A proline in a loop of the target, an EVE domain-containing protein from Gammaproteobacteria, sits beside an isoleucine, forming a small nonpolar patch among polar and charged residues. An 80-residue minibinder meets this site with its second and third helices. All structures and outcomes here are computed predictions, and no binding has been measured.

The target's sequence is: MRTIFWRVAYEDEQLGEILKSKALVLPDLSRWPIAKNKNEEKIVSELKVGHFVLMANFNPNNEIGTVKGVGKITKNDVGSVEVEWKRPIPSWSLTPNAQGGVQEWRNEGVFCFDAEPAKRYKLQALTSKLFTAHNK

The starting binder is: MKLPPGWPPEEVVRDLFDFLRDFARRYGLGPVGFVALRMVLHVAFEVAEDDPKAYLLVMRLEDEYQERFREAARERAAAQ

Folding the sequences together gives this model.
């Protein structure tokens, strides 16, 4: 089974509290141009233990996806989602224009990476290093 | 930046940004420079952990540094 990665946009003002918590906070999906799978309850039902979440925002000016939080889903009991958060320091810079998927980054606040983009971004290697780093 | 009255974090943010910028200029973002920068950012986020406005400022500082690093890398590549 391949590892599953999600991109979740966030509000800057909320990120610090999110990463201190065990919670997942989804963006206001109604503010995004493409609302695929856009019922919050449906998205949460698709999250499974062992999935990873990249808290990442897209800058349309330089077309960089900046990842400032990475979470491993540890529990999902009837929509009660728990996450183990790590902060990549410095943040990761992903280049959707060069590596694919730029339309999802631009238009969707939550999406699941397809296998090919996840491989091109090397998400497995990045997350493995982050979750096995010597900060314990 | 709009901060509460009596809070002079803009000077603190500027000093931290200048420190990171000067460190990166001196050592570059090779292995030694990257480790040092990572350590400074780790401390900055820890210091700002319980102050939401300070946390936002550190996030912005990180973004500005990363952008300047990318700009410098593009200039170095173009010169070759």
């Amino acid at each position: 089974m391949r590892t599953i990665f999600w991109r979740v946009a966030y509000e800057d003002e909320q990120l610090g509290e999110i990463l201190k918590s065990k919670a997942l906070v989804l963006p206001d999906l109604s503010r995004w141009p493409i609302a695929k799978n856009k019922n919050e309850e449906k998205i949460v039902s698709e999250l499974k233990v062992g999935h990873f979440v990249l808290m990442a925002n897209f800058n349309p000016n330089n077309e960089i996806g900046t990842v400032k939080g990475v979470g491993k889903i540890t529990k999902n009991d009837v929509g009660s989602v728990e996450v183990e958060w790590k902060r990549p320091i410095p943040s990761w810079s992903l280049t959707p224009n060069a590596q694919g998927g730029v339309q999802e980054w631009r238009n969707e606040g939550v999406f699941c990476f397809d296998a090919e983009p996840a491989k091109r971004y090397k998400l497995q290697a990045l997350t493995s290093k982050l979750f096995t780093a010597h900060n314990k | 930046m709009k901060l509460p009255p009596g809070w002079p974090p803009e000077e603190v943010v500027r000093d931290l940004f200048d420190f990171l910028r000067d460190f990166a200029r001196r050592y570059g973002l090779g292995p030694v420079g990257f480790v040092a920068l990572r350590m400074v950012l780790h401390v900055a986020f820890e210091v700002a952990e319980d102050d939401p406005k300070a946390y936002l400022l550190v996030m912005r500082l990180e973004d500005e540094y990363q952008e300047r690093f990318r700009e410098a890398a593009r200039e170095r590549a173009a010169a070759q």

Each design is made from the incumbent, the best binder so far, and compared with it. Residues belong to the binder unless marked as the target's.

Would you expect D22A/V35E, at positions in helices 1 and 2 with no lasting target contact, to destabilise the complex? No, it is predicted to be stabilised, and this design becomes the incumbent. Neither new residue engages the target, but M59 gains a backbone hydrogen bond to target K68, and E62 now rests against target P90. The benefit may be indirect and cannot be assigned to either change.

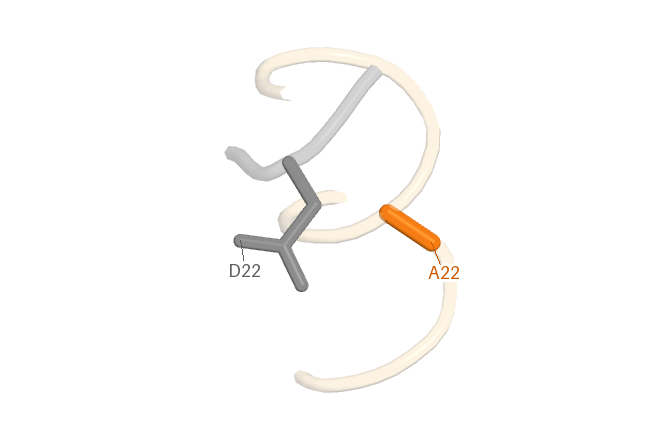
D22A, with the old binder laid onto the new pose, shows the old side chain in gray and the new in orange; target residues, blue in close-ups, are too distant to appear. Dashes in these pictures mark polar contacts in a single prediction; the discussion ignores those that don't recur across predictions.

Should V32E, at a helix 2 position clear of the target, bind worse than the incumbent? No, predicted binding is about the same, and the incumbent stays. E32 also makes no lasting contact, which may explain the tolerance, although M59 loses its backbone hydrogen bond.

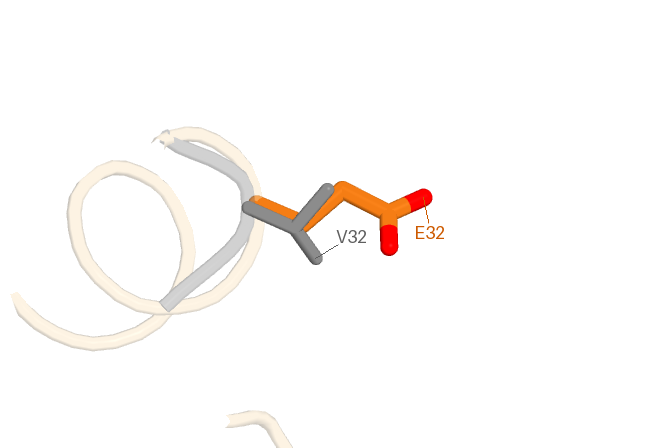
V32E is shown, with no target residue near enough to draw.

F45 lies against target R87 and I89, Y55 touches target G16 and hydrogen-bonds to target R87, and E62 pairs with target K68 while contacting target P90 and S91. Does F45L/Y55R/E62R improve recognition of the target? No, predicted recognition is far worse, and the binder cannot be reliably placed. Removing aromatic rings and adding positive charges near a lysine and an arginine could both contribute.

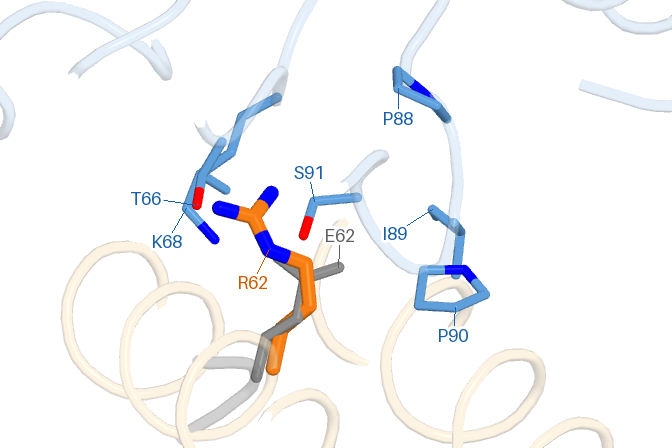
E62R is overlaid on the earlier pose near target K68, P90 and S91.

F45S/L56G/Q66A replaces the ring on target R87 and I89, a leucine against target D12, and a glutamine that touches target P90 and hydrogen-bonds to target S91. Does the binder hold on any differently? Yes, its predicted hold is far weaker, with no dependable bound arrangement. These small replacements probably leave gaps, and glycine may loosen helix 3, but their effects cannot be separated.

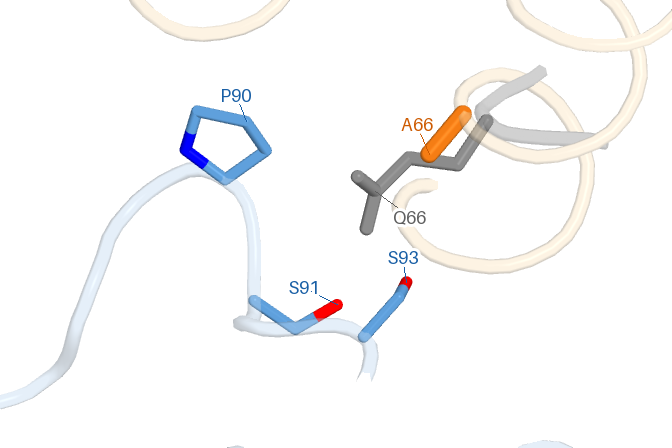
Q66A is overlaid on the earlier pose beside target P90, S91 and S93.

Does L56K, replacing the helix 3 leucine against target D12, disrupt association? Yes, modelled association weakens. K56 still touches target D12 and adds a salt bridge to target E13. An exposed ion pair competes with water, so it may not repay the loss of leucine's nonpolar surface.

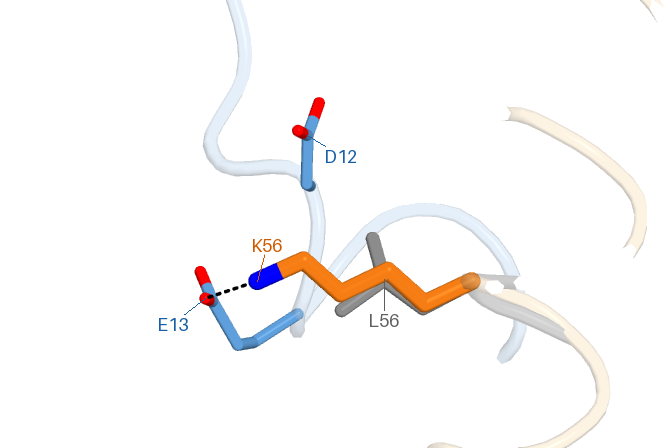
L56K is shown with target D12 and E13.

P8 lies in a loop off the interface, F34 rests on target P90, and M59 fits against target D12, L15 and K68. Should P8S/F34Q/M59Q be avoided? No, it greatly boosts predicted binding and becomes the incumbent. S8 and Q34 make no lasting contact, and Q59 keeps only the backbone hydrogen bond to target K68. E62 gains a hydrogen bond to target S91 but loses its salt bridge and its contact with target P90, while E49 leaves target K20. These contacts, mostly losses, do not explain the gain.

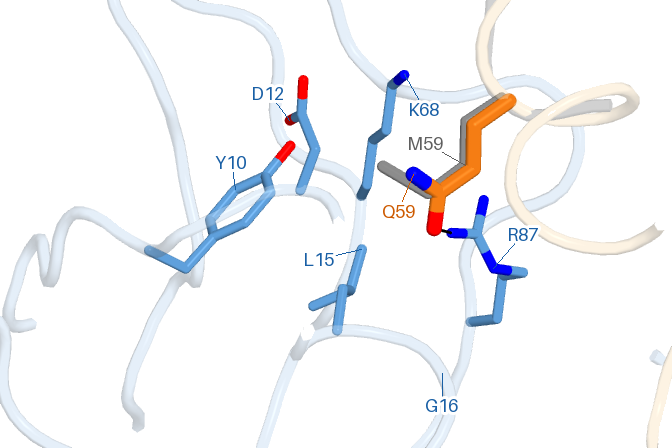
M59Q is shown among target residues including D12, L15 and K68.

Would you expect Q59M, reverting a helix 3 residue whose only contact is that backbone bond to target K68, to destabilise the complex? No, the complex is predicted to be more stable, and this design takes over as incumbent. M59 again nestles against target D12, L15 and K68, and E62 trades its extra hydrogen bond for the salt bridge. Flexible, nonpolar methionine seems to suit this spot better than an amide, suggesting that the previous gain comes from P8S, F34Q or both.

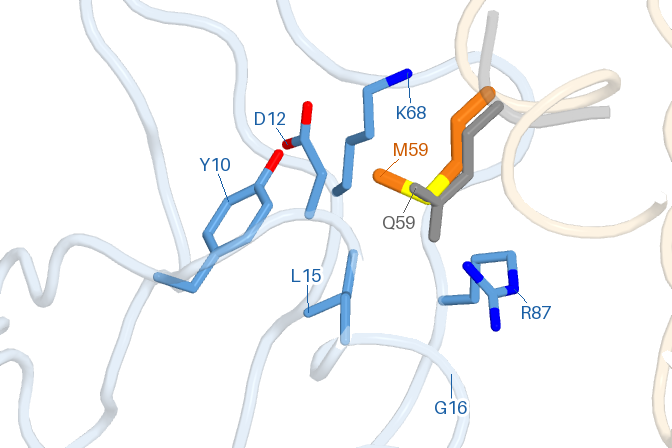
Q59M is shown among target residues including D12, L15 and K68.

L37, in helix 2, has no lasting target contact. Should L37H bind worse than the incumbent? Yes, it is predicted to bind far worse. H37 reaches target P90, Q66 loses touch with that proline, and E62 adds a hydrogen bond to target S91. Histidine may crowd the target loop or disturb the binder's own packing.

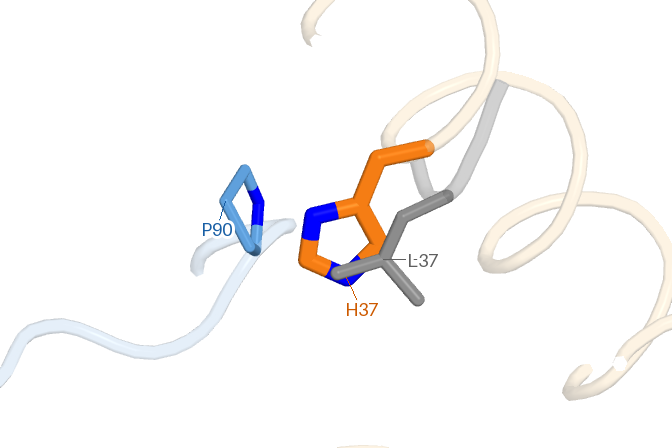
L37H is shown beside target P90.

S8 is off the interface, whereas Q66 touches target P90 and hydrogen-bonds to both backbone and side chain of target S91. Does S8P/Q66M improve recognition? No, predicted recognition worsens greatly. M66 keeps the proline contact but cannot make those hydrogen bonds. L41 leaves target P90 and M59 loses its backbone bond, though E49 and E62 gain contacts. Losing the amide is a plausible cause, but the restored proline may matter too.

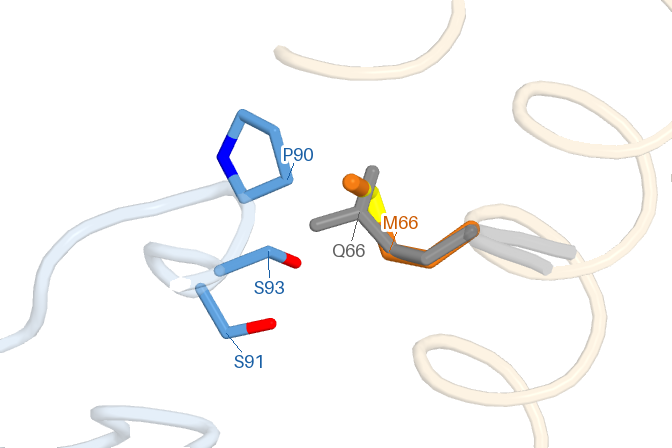
Q66M is shown with target P90, S91 and S93.

H42 touches target I89 and hydrogen-bonds to the backbone of target K136, F45 covers target R87 and I89, and E62 links target K68 and S91. With H42N/F45Q/E62Y, does the binder hold on any differently? Yes, it is predicted to lose much of its hold, and its placement becomes uncertain. Less cover for the isoleucine and a bulky, neutral ring beside the lysine could each be responsible.

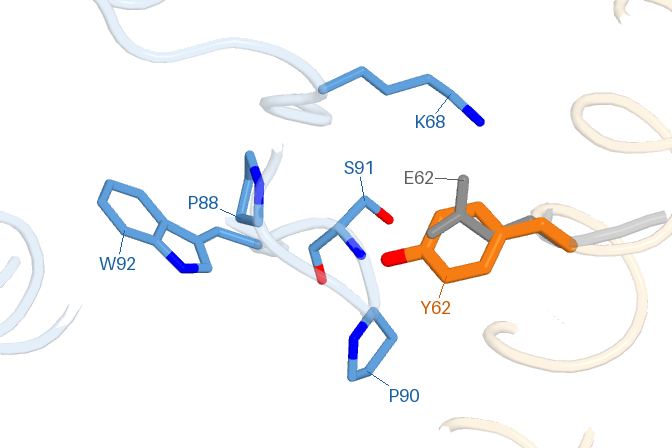
E62Y is overlaid on the earlier pose near target K68, S91 and W92.

Does F45E/D50A, replacing the ring on target R87 and I89 and a loop aspartate paired with target K20, disrupt association? Yes, predicted association is weaker. E45 forms a salt bridge with target R87 but leaves target I89, and A50 only grazes target K20. Among other shifts, Y55 loses its hydrogen bond to target R87. The new ion pair apparently cannot cover the combined losses.

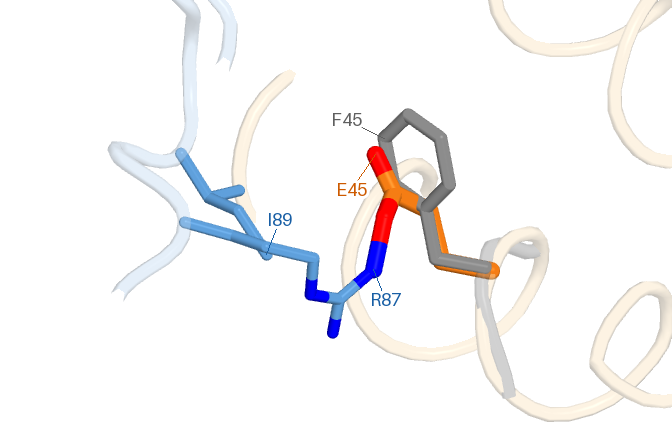
F45E is shown with target R87 and I89.

L41 and F45 together cover target R87, I89 and P90, while M59 meets target D12, L15 and K68. Should L41Q/F45I/M59Q be avoided? Yes, predicted binding drops sharply, and no convincing complex emerges. Glutamine is already the poorer option at position 59, and reducing the nonpolar surface of helix 2 probably adds to the cost.

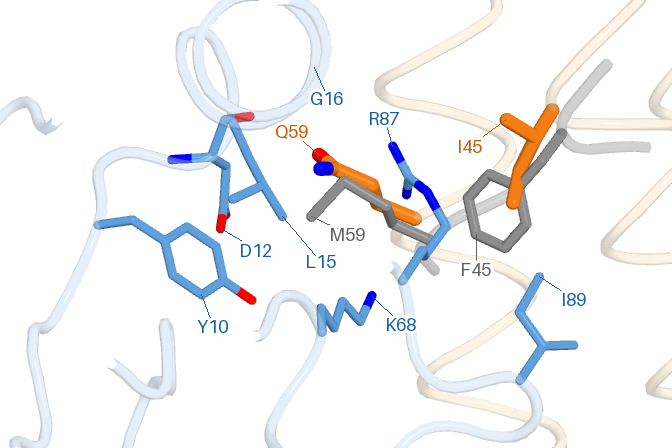
M59Q and F45I are shown with target residues including L15, K68, R87 and I89.

Would you expect E62D, shortening the helix 3 acid that pairs with target K68 and bonds to the backbone of target S91, to destabilise the complex? Yes, computed stability falls. D62 keeps both interactions and exchanges packing against target S91 for another hydrogen bond to it. Glutamate's extra length may let it reach both partners with less strain.

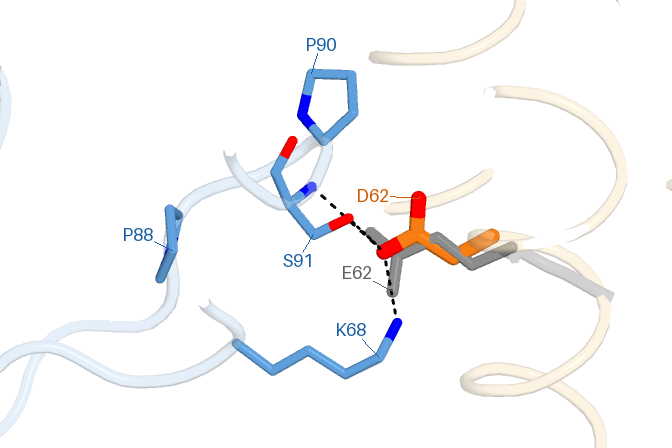
E62D is shown with target K68, P88, P90 and S91.

L41 rests on target I89 and P90, Y55 on target G16 and R87, and E62 between target K68 and S91. Should L41N/Y55A/E62Q bind worse than the incumbent? Yes, it is expected to bind far worse, with no trustworthy bound position. Nonpolar surface, an aromatic ring and a charge vanish together, so none can take the blame alone.

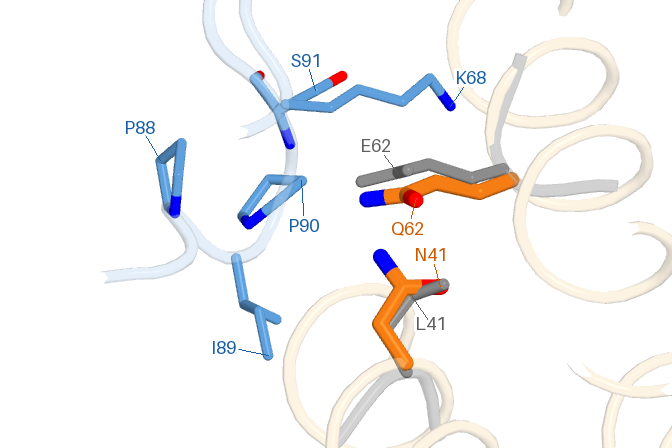
E62Q and L41N are overlaid on the earlier pose near target K68, I89, P90 and S91.

Does E62R alone, reversing the charge that contacts target K68 and S91, improve recognition? No, predicted recognition is far worse, and this single change is enough to leave the binder's position unresolved. Arginine probably repels the lysine and may be too long for the space.

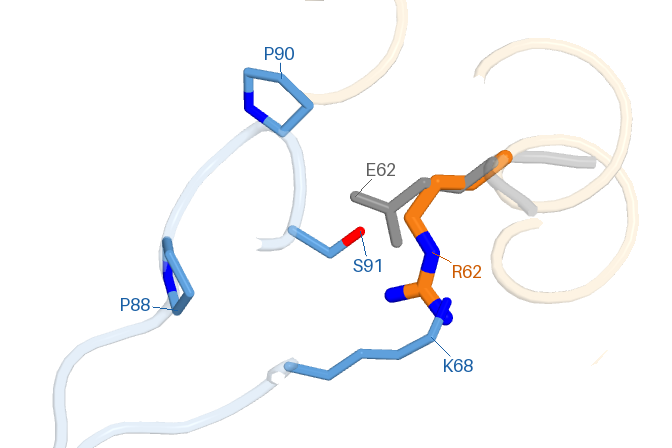
E62R is overlaid on the earlier pose beside target K68, P88, P90 and S91.

If we swap in R21E, at a helix 1 position without lasting target contact, does the binder hold on any differently? Not really; its predicted hold is much the same, and the incumbent stays. E21 also lies off the interface, which probably explains why this charge reversal matters little.

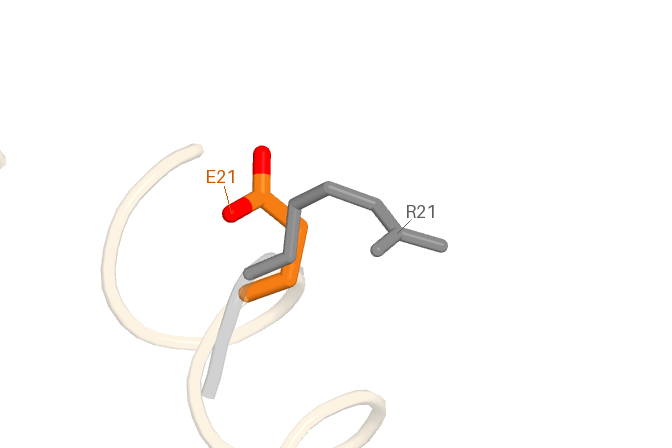
R21E is shown, with no target residue near enough to draw.

The best design overall is the one produced by restoring M59. It carries P8S/D22A/F34Q/V35E and is predicted to bind far better than the start, with a confidently modelled interface. None of these new residues makes a lasting target contact, so their benefit is presumably indirect.

Its sequence is: MKLPPGWSPEEVVRDLFDFLRAFARRYGLGPVGQEALRMVLHVAFEVAEDDPKAYLLVMRLEDEYQERFREAARERAAAQ

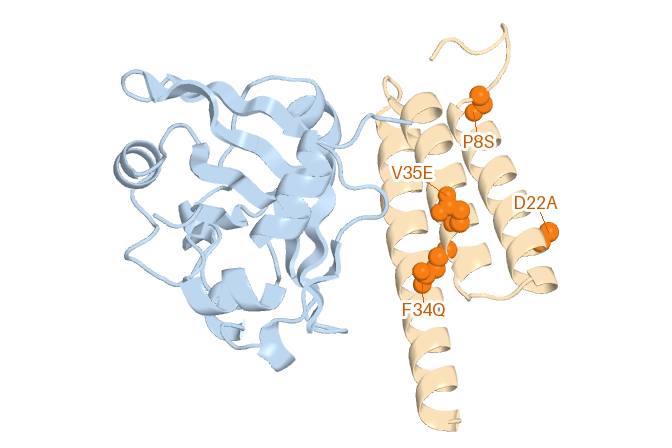
The final complex has the target in pale blue and the binder in pale orange, with side chains that differ from the start as orange spheres.

The predictions favor a binder that covers target I89 and P90 and meets the surrounding polar groups. In helix 2, R38, L41, H42 and F45 supply the cover, while aromatic Y55 meets target R87 and acidic D50 pairs with target K20. Support for keeping L41, H42, F45, D50 and Y55 comes only from combined changes. The clearest preferences are in helix 3: leucine over lysine at 56, methionine over glutamine at 59, and glutamate over aspartate or arginine at 62. Glutamine at 66 probably helps by hydrogen-bonding to target S91. D63, E67 and R70 add polar contacts but, like R38, are untested.

The predictions argue against positive charge facing target K68, histidine at 37, and stripping several interface side chains together. They favor preserving the central packing over trading it for new salt bridges, and looking for gains at positions outside that core.